Interviewer: The target is a peptidoglycan binding-like domain-containing protein from the unclassified Parcubacteria group.

Target sequence: MGESICTDEYLKEYIKYGRKNNPEEVTKLQEFLNNYMGEALPLTGFYGQLTREAVNRFQVRYSDEVLVPWLPYGLQSATTPTGYVYKTTKRWINMLVCSVLNLPIPPLP

Starting nanobody: QVQLQESGGGLVQPGGSLRLSCAASGSISSNYFTGWYRQAPGKQREPVAISFASGRILYAEPVKGRFTISRDNAQNKVYLQMNSLKPEDTAVYYCWLVPKVNYELSWGQGTQVTVSS

This is the structural model for those sequences.
Amino acid sequence: MGESICTDEYLKEYIKYGRKNNPEEVTKLQEFLNNYMGEALPLTGFYGQLTREAVNRFQVRYSDEVLVPWLPYGLQSATTPTGYVYKTTKRWINMLVCSVLNLPIPPLP
Amino acid sequence: QVQLQESGGGLVQPGGSLRLSCAASGSISSNYFTGWYRQAPGKQREPVAISFASGRILYAEPVKGRFTISRDNAQNKVYLQMNSLKPEDTAVYYCWLVPKVNYELSWGQGTQVTVSS
């Protein structure tokens, strides 16, 4: 069983609810959430309420990697999702898709 | 509210070592997040090390392998052992603590670390 190309970040852009997002990136996010979290998202390329709720579940599931680094910047708890595929969430998704990337904690905030 | 006091900063040559200490006042359960963040002049405060309530630890890439965070829950202290220091490590180092019971963030006042060639 050979691994496919795993030399690049799966998601290359940030994805935020309520913003204009690249539809290709949102589709990749929806595929990831279906595959890794067992979600049943339609692959629309649109970051709507269903996709945001799935991102929220992902963020809480992986809160140590994704949410805890934001506590010193005022996040209310380790179970308070943001709904944004931003620095720490994007990193962790990319690490789960390709663990050999070994991505560091991104510069914060 | 928890009060935090850092100590152990100072001036050190490149390649040297320092051990930072953070003393928390008051009685705190062992169920908290804590860590060290730092701020260099003209930059925003950035992560250095995070110690999770579970005992897991994360480091920022520039310090991985050189810095070690540890706790002494009996004395309510958090430490940062800094080895192989570089000029790029020059910053004010802040400890922080967030109890899981109420998520009330506390910061120390900071301690200056200067690495000068």

Designer: All structures and binding outcomes here are computed predictions, not assay measurements.

Interviewer: Numbering each chain sequentially, what does Y59F do in the nanobody's CDR2?

Designer: It ranks higher and becomes the parent sequence. Tyr59 only grazes the target's Ile105, and Phe59, lacking the hydroxyl, grazes Ile105 and Pro104. Elsewhere, binder Arg45 gains a hydrogen bond to the target's Pro72 backbone while Tyr37 loses one to Pro69. These exchanges leave the cause unclear.

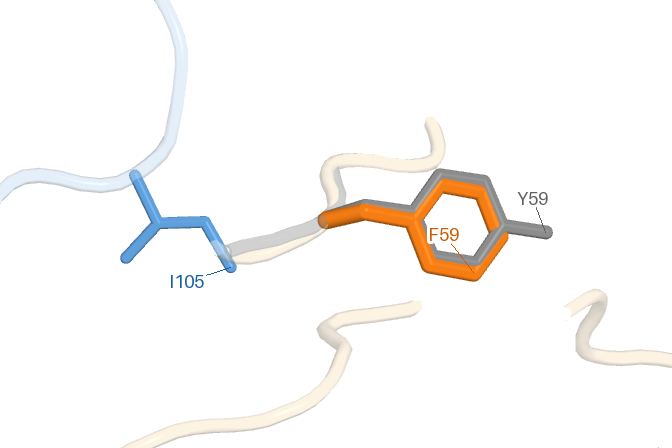
Y59F beside target Ile105, with the old side chain gray, the new one orange and target residues blue. Dashes in these pictures mark polar contacts in a single prediction; the discussion ignores those that don't recur across predictions.

Interviewer: What about R56L with L58I, also in CDR2?

Designer: The pair outperforms in silico, and both changes are kept. Arg56 forms a salt bridge with target Glu65 and touches Trp92, but sits near positively charged Arg91. Leu56 makes no lasting contact, while Ile58, like Leu58, rests against target Arg91 and Ile105. Relieving repulsion may help, though neither change is tested alone.

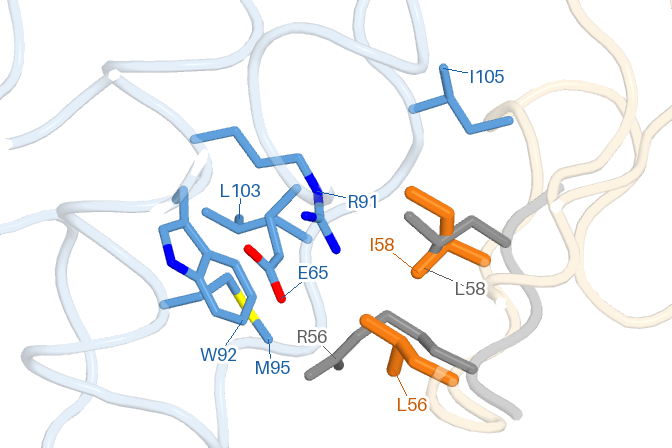
R56L and L58I near target Glu65, Arg91, Trp92 and Ile105.

Interviewer: And Y103H in CDR3?

Designer: It is predicted to diminish binding sharply. Tyr103 hydrogen-bonds to target Asp64 and lies against Val68 and Ala78. The mutant has no reliable pose, perhaps because the smaller histidine cannot span that patch.

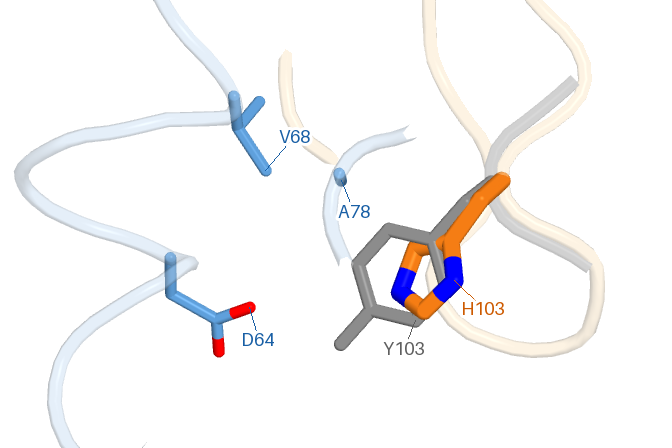
Y103H with target Asp64, Val68 and Ala78.

Interviewer: How does F33W in CDR1 fare alongside K100R in CDR3?

Designer: That mutant ranks far lower. Trp33 retains Phe33's contacts with target Asp64 and Val68 and adds a hydrogen bond to the Asp64 backbone, while Arg100 preserves Lys100's salt bridge to Asp64. Yet the nanobody shifts, and its Arg45 loses hold of target Pro72 and Tyr73. Either bulkier residue could be responsible.

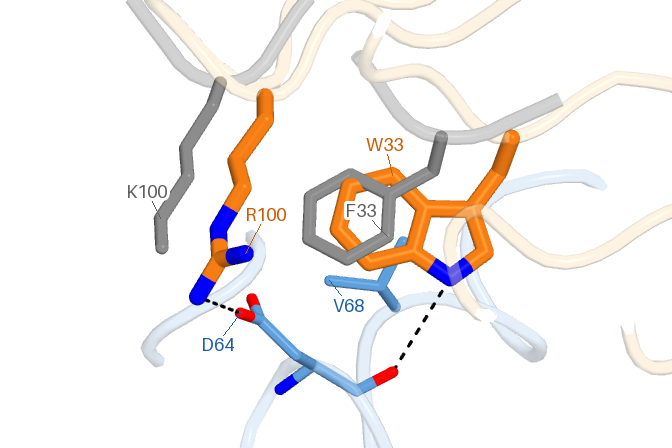
F33W and K100R near target Asp64 and Val68.

Interviewer: What about F33Y with F59Y?

Designer: The combination is computed to be highly unfavorable. In the parent sequence, Phe33 meets target Asp64 and Val68, and Phe59 now shares a backbone hydrogen bond with Ile105. With both hydroxyls added, no dependable pose emerges, and this mutant cannot separate their effects.

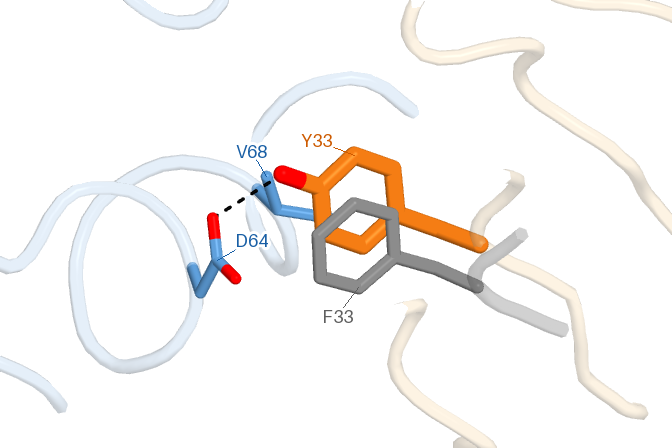
F33Y beside target Asp64 and Val68.

Interviewer: And F33R by itself?

Designer: Expect a much weaker binder, with no trustworthy pose. Arginine could in principle pair with target Asp64, but Phe33 also covers Val68, a nonpolar surface that probably suits a charge poorly.

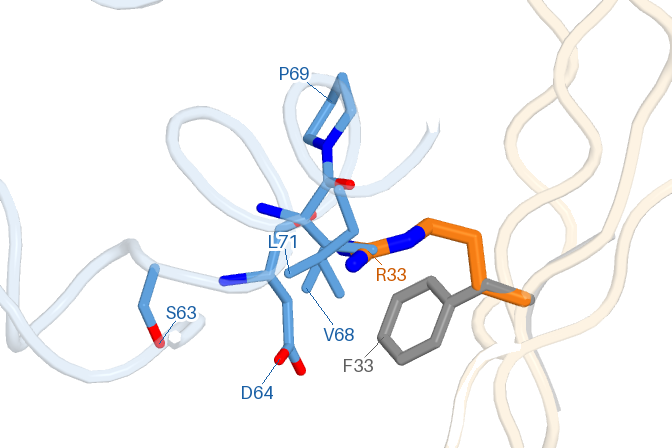
F33R near target Asp64, Val68, Pro69 and Leu71.

Interviewer: What happens with I58F in CDR2 and W96M in CDR3?

Designer: Together they underperform badly in silico, and the pose becomes uncertain. Ile58 fits against target Arg91 and Ile105, and Trp96 against Pro72. Phenylalanine might crowd the first site, or methionine might lose the favorable stacking of an aromatic ring on proline.

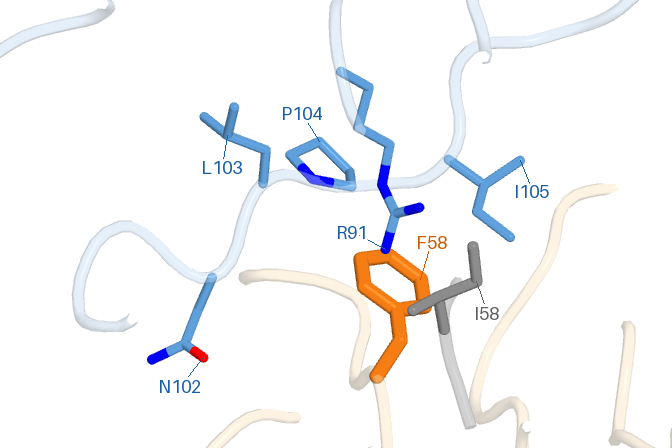
I58F near target Arg91, Pro104 and Ile105.

Interviewer: Back in CDR2, what does L56E do?

Designer: It ranks lower. Where Leu56 has no lasting contact, Glu56 forms a salt bridge with target Arg91, but binder Pro47 loses contact with target Tyr73. The bridge may not repay the cost of shedding water or approaching the target's Glu65.

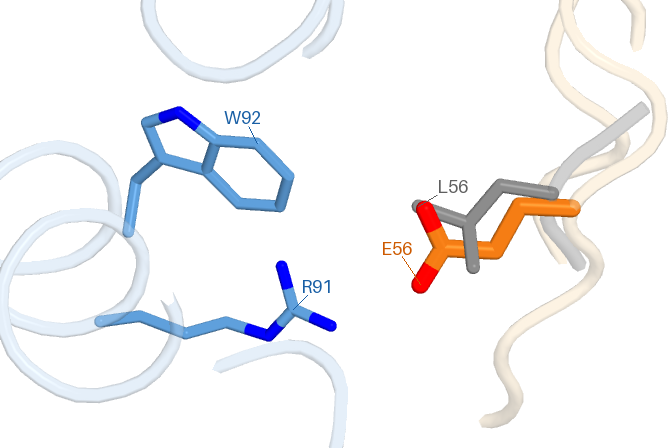
L56E beside target Arg91 and Trp92.

Interviewer: And L105K in CDR3?

Designer: This change is computed to be very unfavorable. The binder's Leu105 nestles against target Leu71 and Pro72. Lysine yields no credible pose, plausibly because it brings a charge onto that hydrophobic patch.

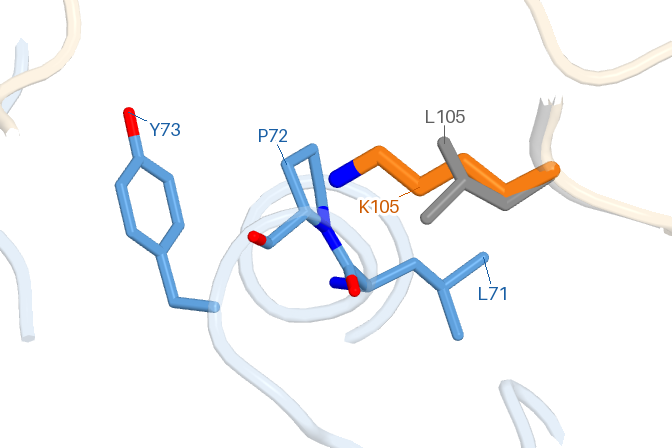
L105K with target Leu71, Pro72 and Tyr73.

Interviewer: How does F59Y do alone?

Designer: It ranks about level, so Phe59 stays. Both residues make the backbone hydrogen bond with target Ile105, which needs no particular ring. This points to F33Y as the likely problem in the earlier pair, and cautions against crediting the first gain simply to a lost hydroxyl.

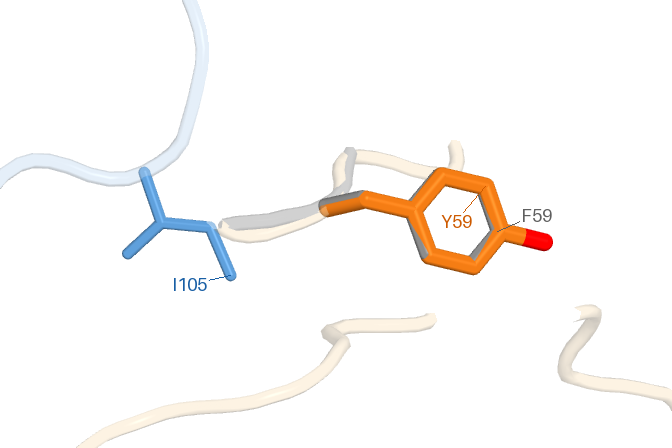
F59Y beside target Ile105.

Interviewer: What about K100N in CDR3?

Designer: It is predicted to diminish binding greatly. Neutral asparagine cannot reproduce Lys100's salt bridge with target Asp64, and no reliable pose is found. That alone does not establish that the charge is essential.

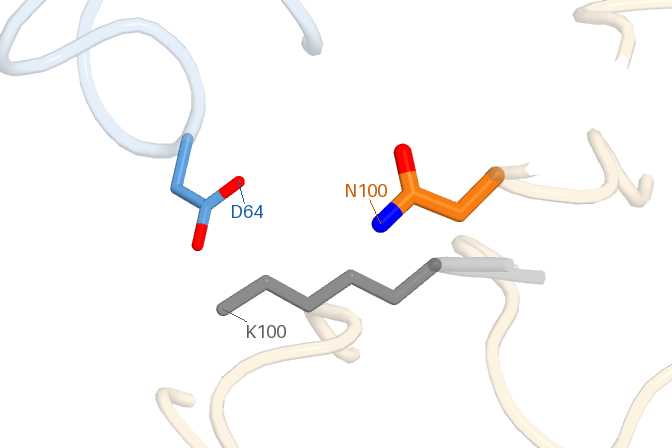
K100N near target Asp64.

Interviewer: And F33V in CDR1?

Designer: It is predicted to boost binding and joins the parent sequence. Val33 keeps Phe33's contacts with target Asp64 and Val68. Binder Trp96 and Val98 now reach Val68 too, and Leu56 meets target Trp92, although Phe52 leaves Pro69. The compact side chain may let its neighbors settle closer.

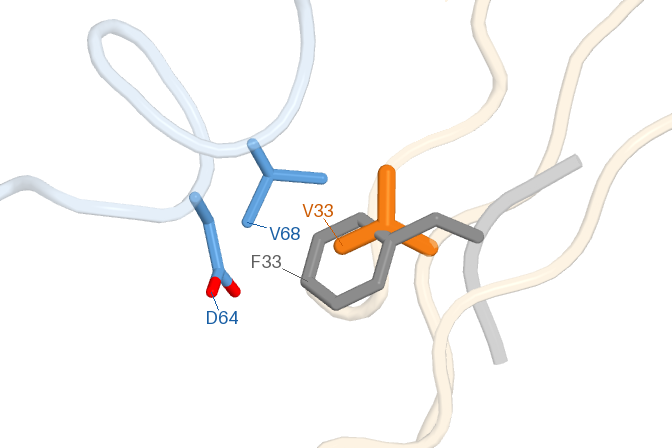
F33V beside target Asp64 and Val68.

Interviewer: What does F52K do in CDR2?

Designer: It ranks far lower, without a dependable pose. Phe52 lies against target Asp64 and Glu65. Lysine complements their charge, so the result suggests that the ring's broad surface matters more here.

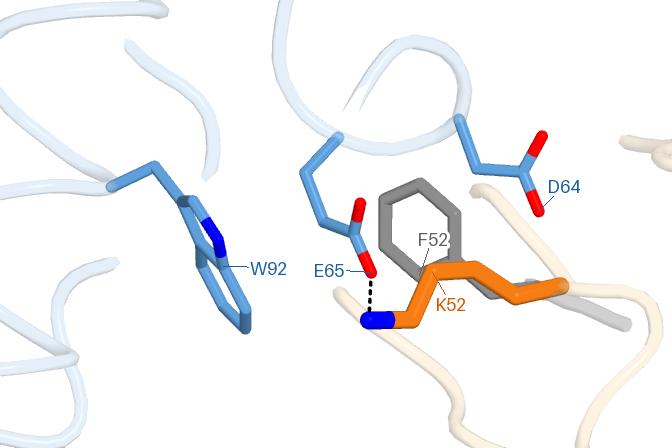
F52K near target Asp64, Glu65 and Trp92.

Interviewer: And V33A in CDR1?

Designer: This mutant is expected to be a much weaker binder. Val33 touches target Asp64 and Val68, whereas Ala33 only brushes Val68. New contacts elsewhere, including binder Tyr37's hydrogen bond to the target's Pro69 backbone, do not compensate. Alanine seems too small to fill the space.

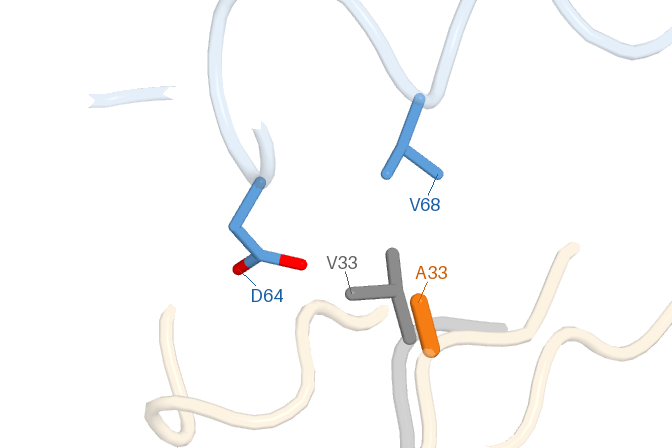
V33A beside target Asp64 and Val68.

Interviewer: How does K100V fare in CDR3?

Designer: It is computed to be roughly neutral, and Lys100 stays. Val100 gives up the salt bridge and scarcely reaches target Asp64. The bridge therefore looks dispensable in this parent sequence. Asparagine was tested with Phe33 still present, and the contacts do not explain the different outcomes.

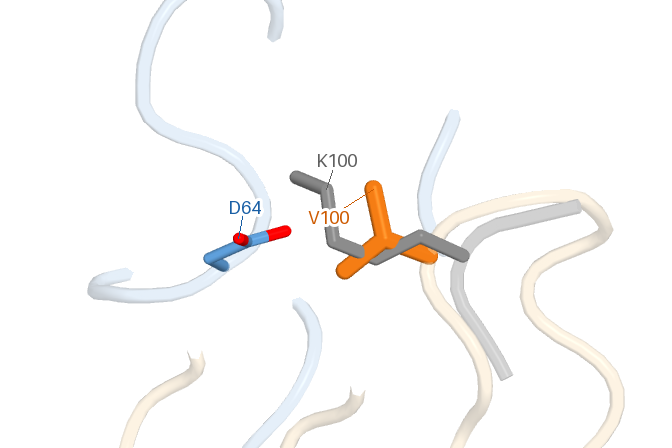
K100V near target Asp64.

Interviewer: What about F52M in CDR2?

Designer: It underperforms in silico. Met52 still touches target Asp64 and Glu65, but binder Arg45 loses its hydrogen bond to the target's Pro72 backbone. A flexible chain may brace the interface less well than a ring.

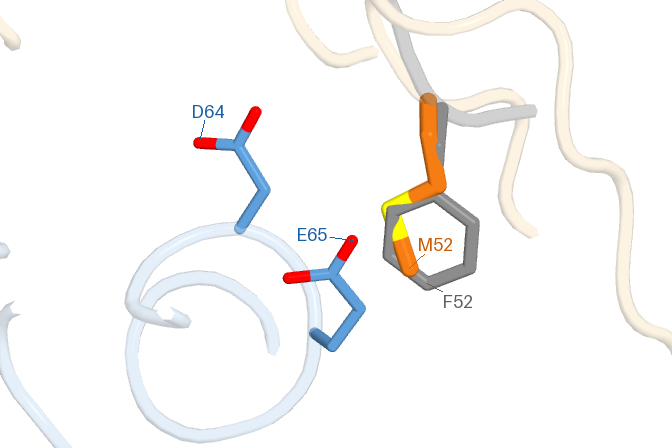
F52M beside target Asp64 and Glu65.

Interviewer: And I50M with F59I, both in CDR2?

Designer: The pair ranks far lower. Met50 keeps Ile50's contacts with target Pro69 and Ile105, and Ile59 keeps the backbone bond to Ile105. Binder Gln44 and Arg45 gain contacts with target Pro109 and Tyr73, respectively, but Trp96 comes away from Pro72. That loss may matter, though neither change can be singled out.

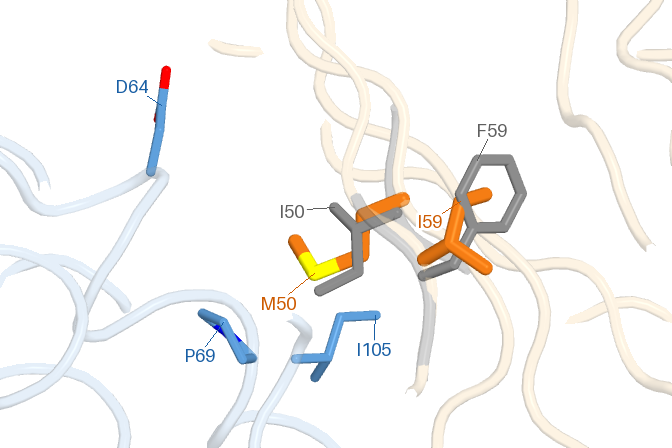
I50M and F59I near target Asp64, Pro69 and Ile105.

Interviewer: Which design comes out best overall?

Designer: The one carrying F33V, R56L, L58I and Y59F. It ranks far higher than the starting nanobody, with a confidently predicted interface.

Final sequence: QVQLQESGGGLVQPGGSLRLSCAASGSISSNYVTGWYRQAPGKQREPVAISFASGLIIFAEPVKGRFTISRDNAQNKVYLQMNSLKPEDTAVYYCWLVPKVNYELSWGQGTQVTVSS

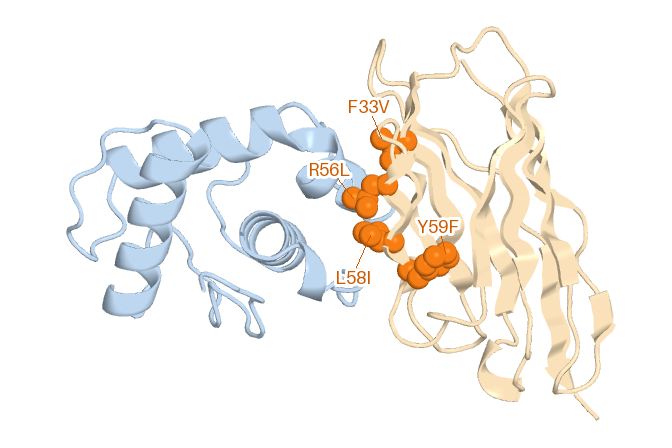
The final complex, with the target pale blue, the binder pale orange and side chains that differ from the start as orange spheres.

Interviewer: What does this target want from a binder?

Designer: The predictions favor close, largely nonpolar coverage of the target's Val68, Pro69, Leu71 and Pro72, supplied by binder Val33, Ile50, Trp96, Val98, Leu105 and Trp107. Position 33 does best with compact, hydrophobic valine, and aromatic side chains are preferred at 52 and 103, as phenylalanine and tyrosine respectively.

Around the target's Arg91, Trp92 and Ile105, they favor the uncharged pair Leu56 and Ile58. Backbone hydrogen bonding from position 59 to target Ile105 works with phenylalanine or tyrosine, while framework Arg45 holds the target's Pro72 backbone. Position 100 accepts lysine or valine, but asparagine fares badly.

The predictions argue against charges at binder positions 33, 52 and 105, glutamate at 56, and shrinking 33 to alanine. An added salt bridge or hydrogen bond does not by itself make a design rank higher.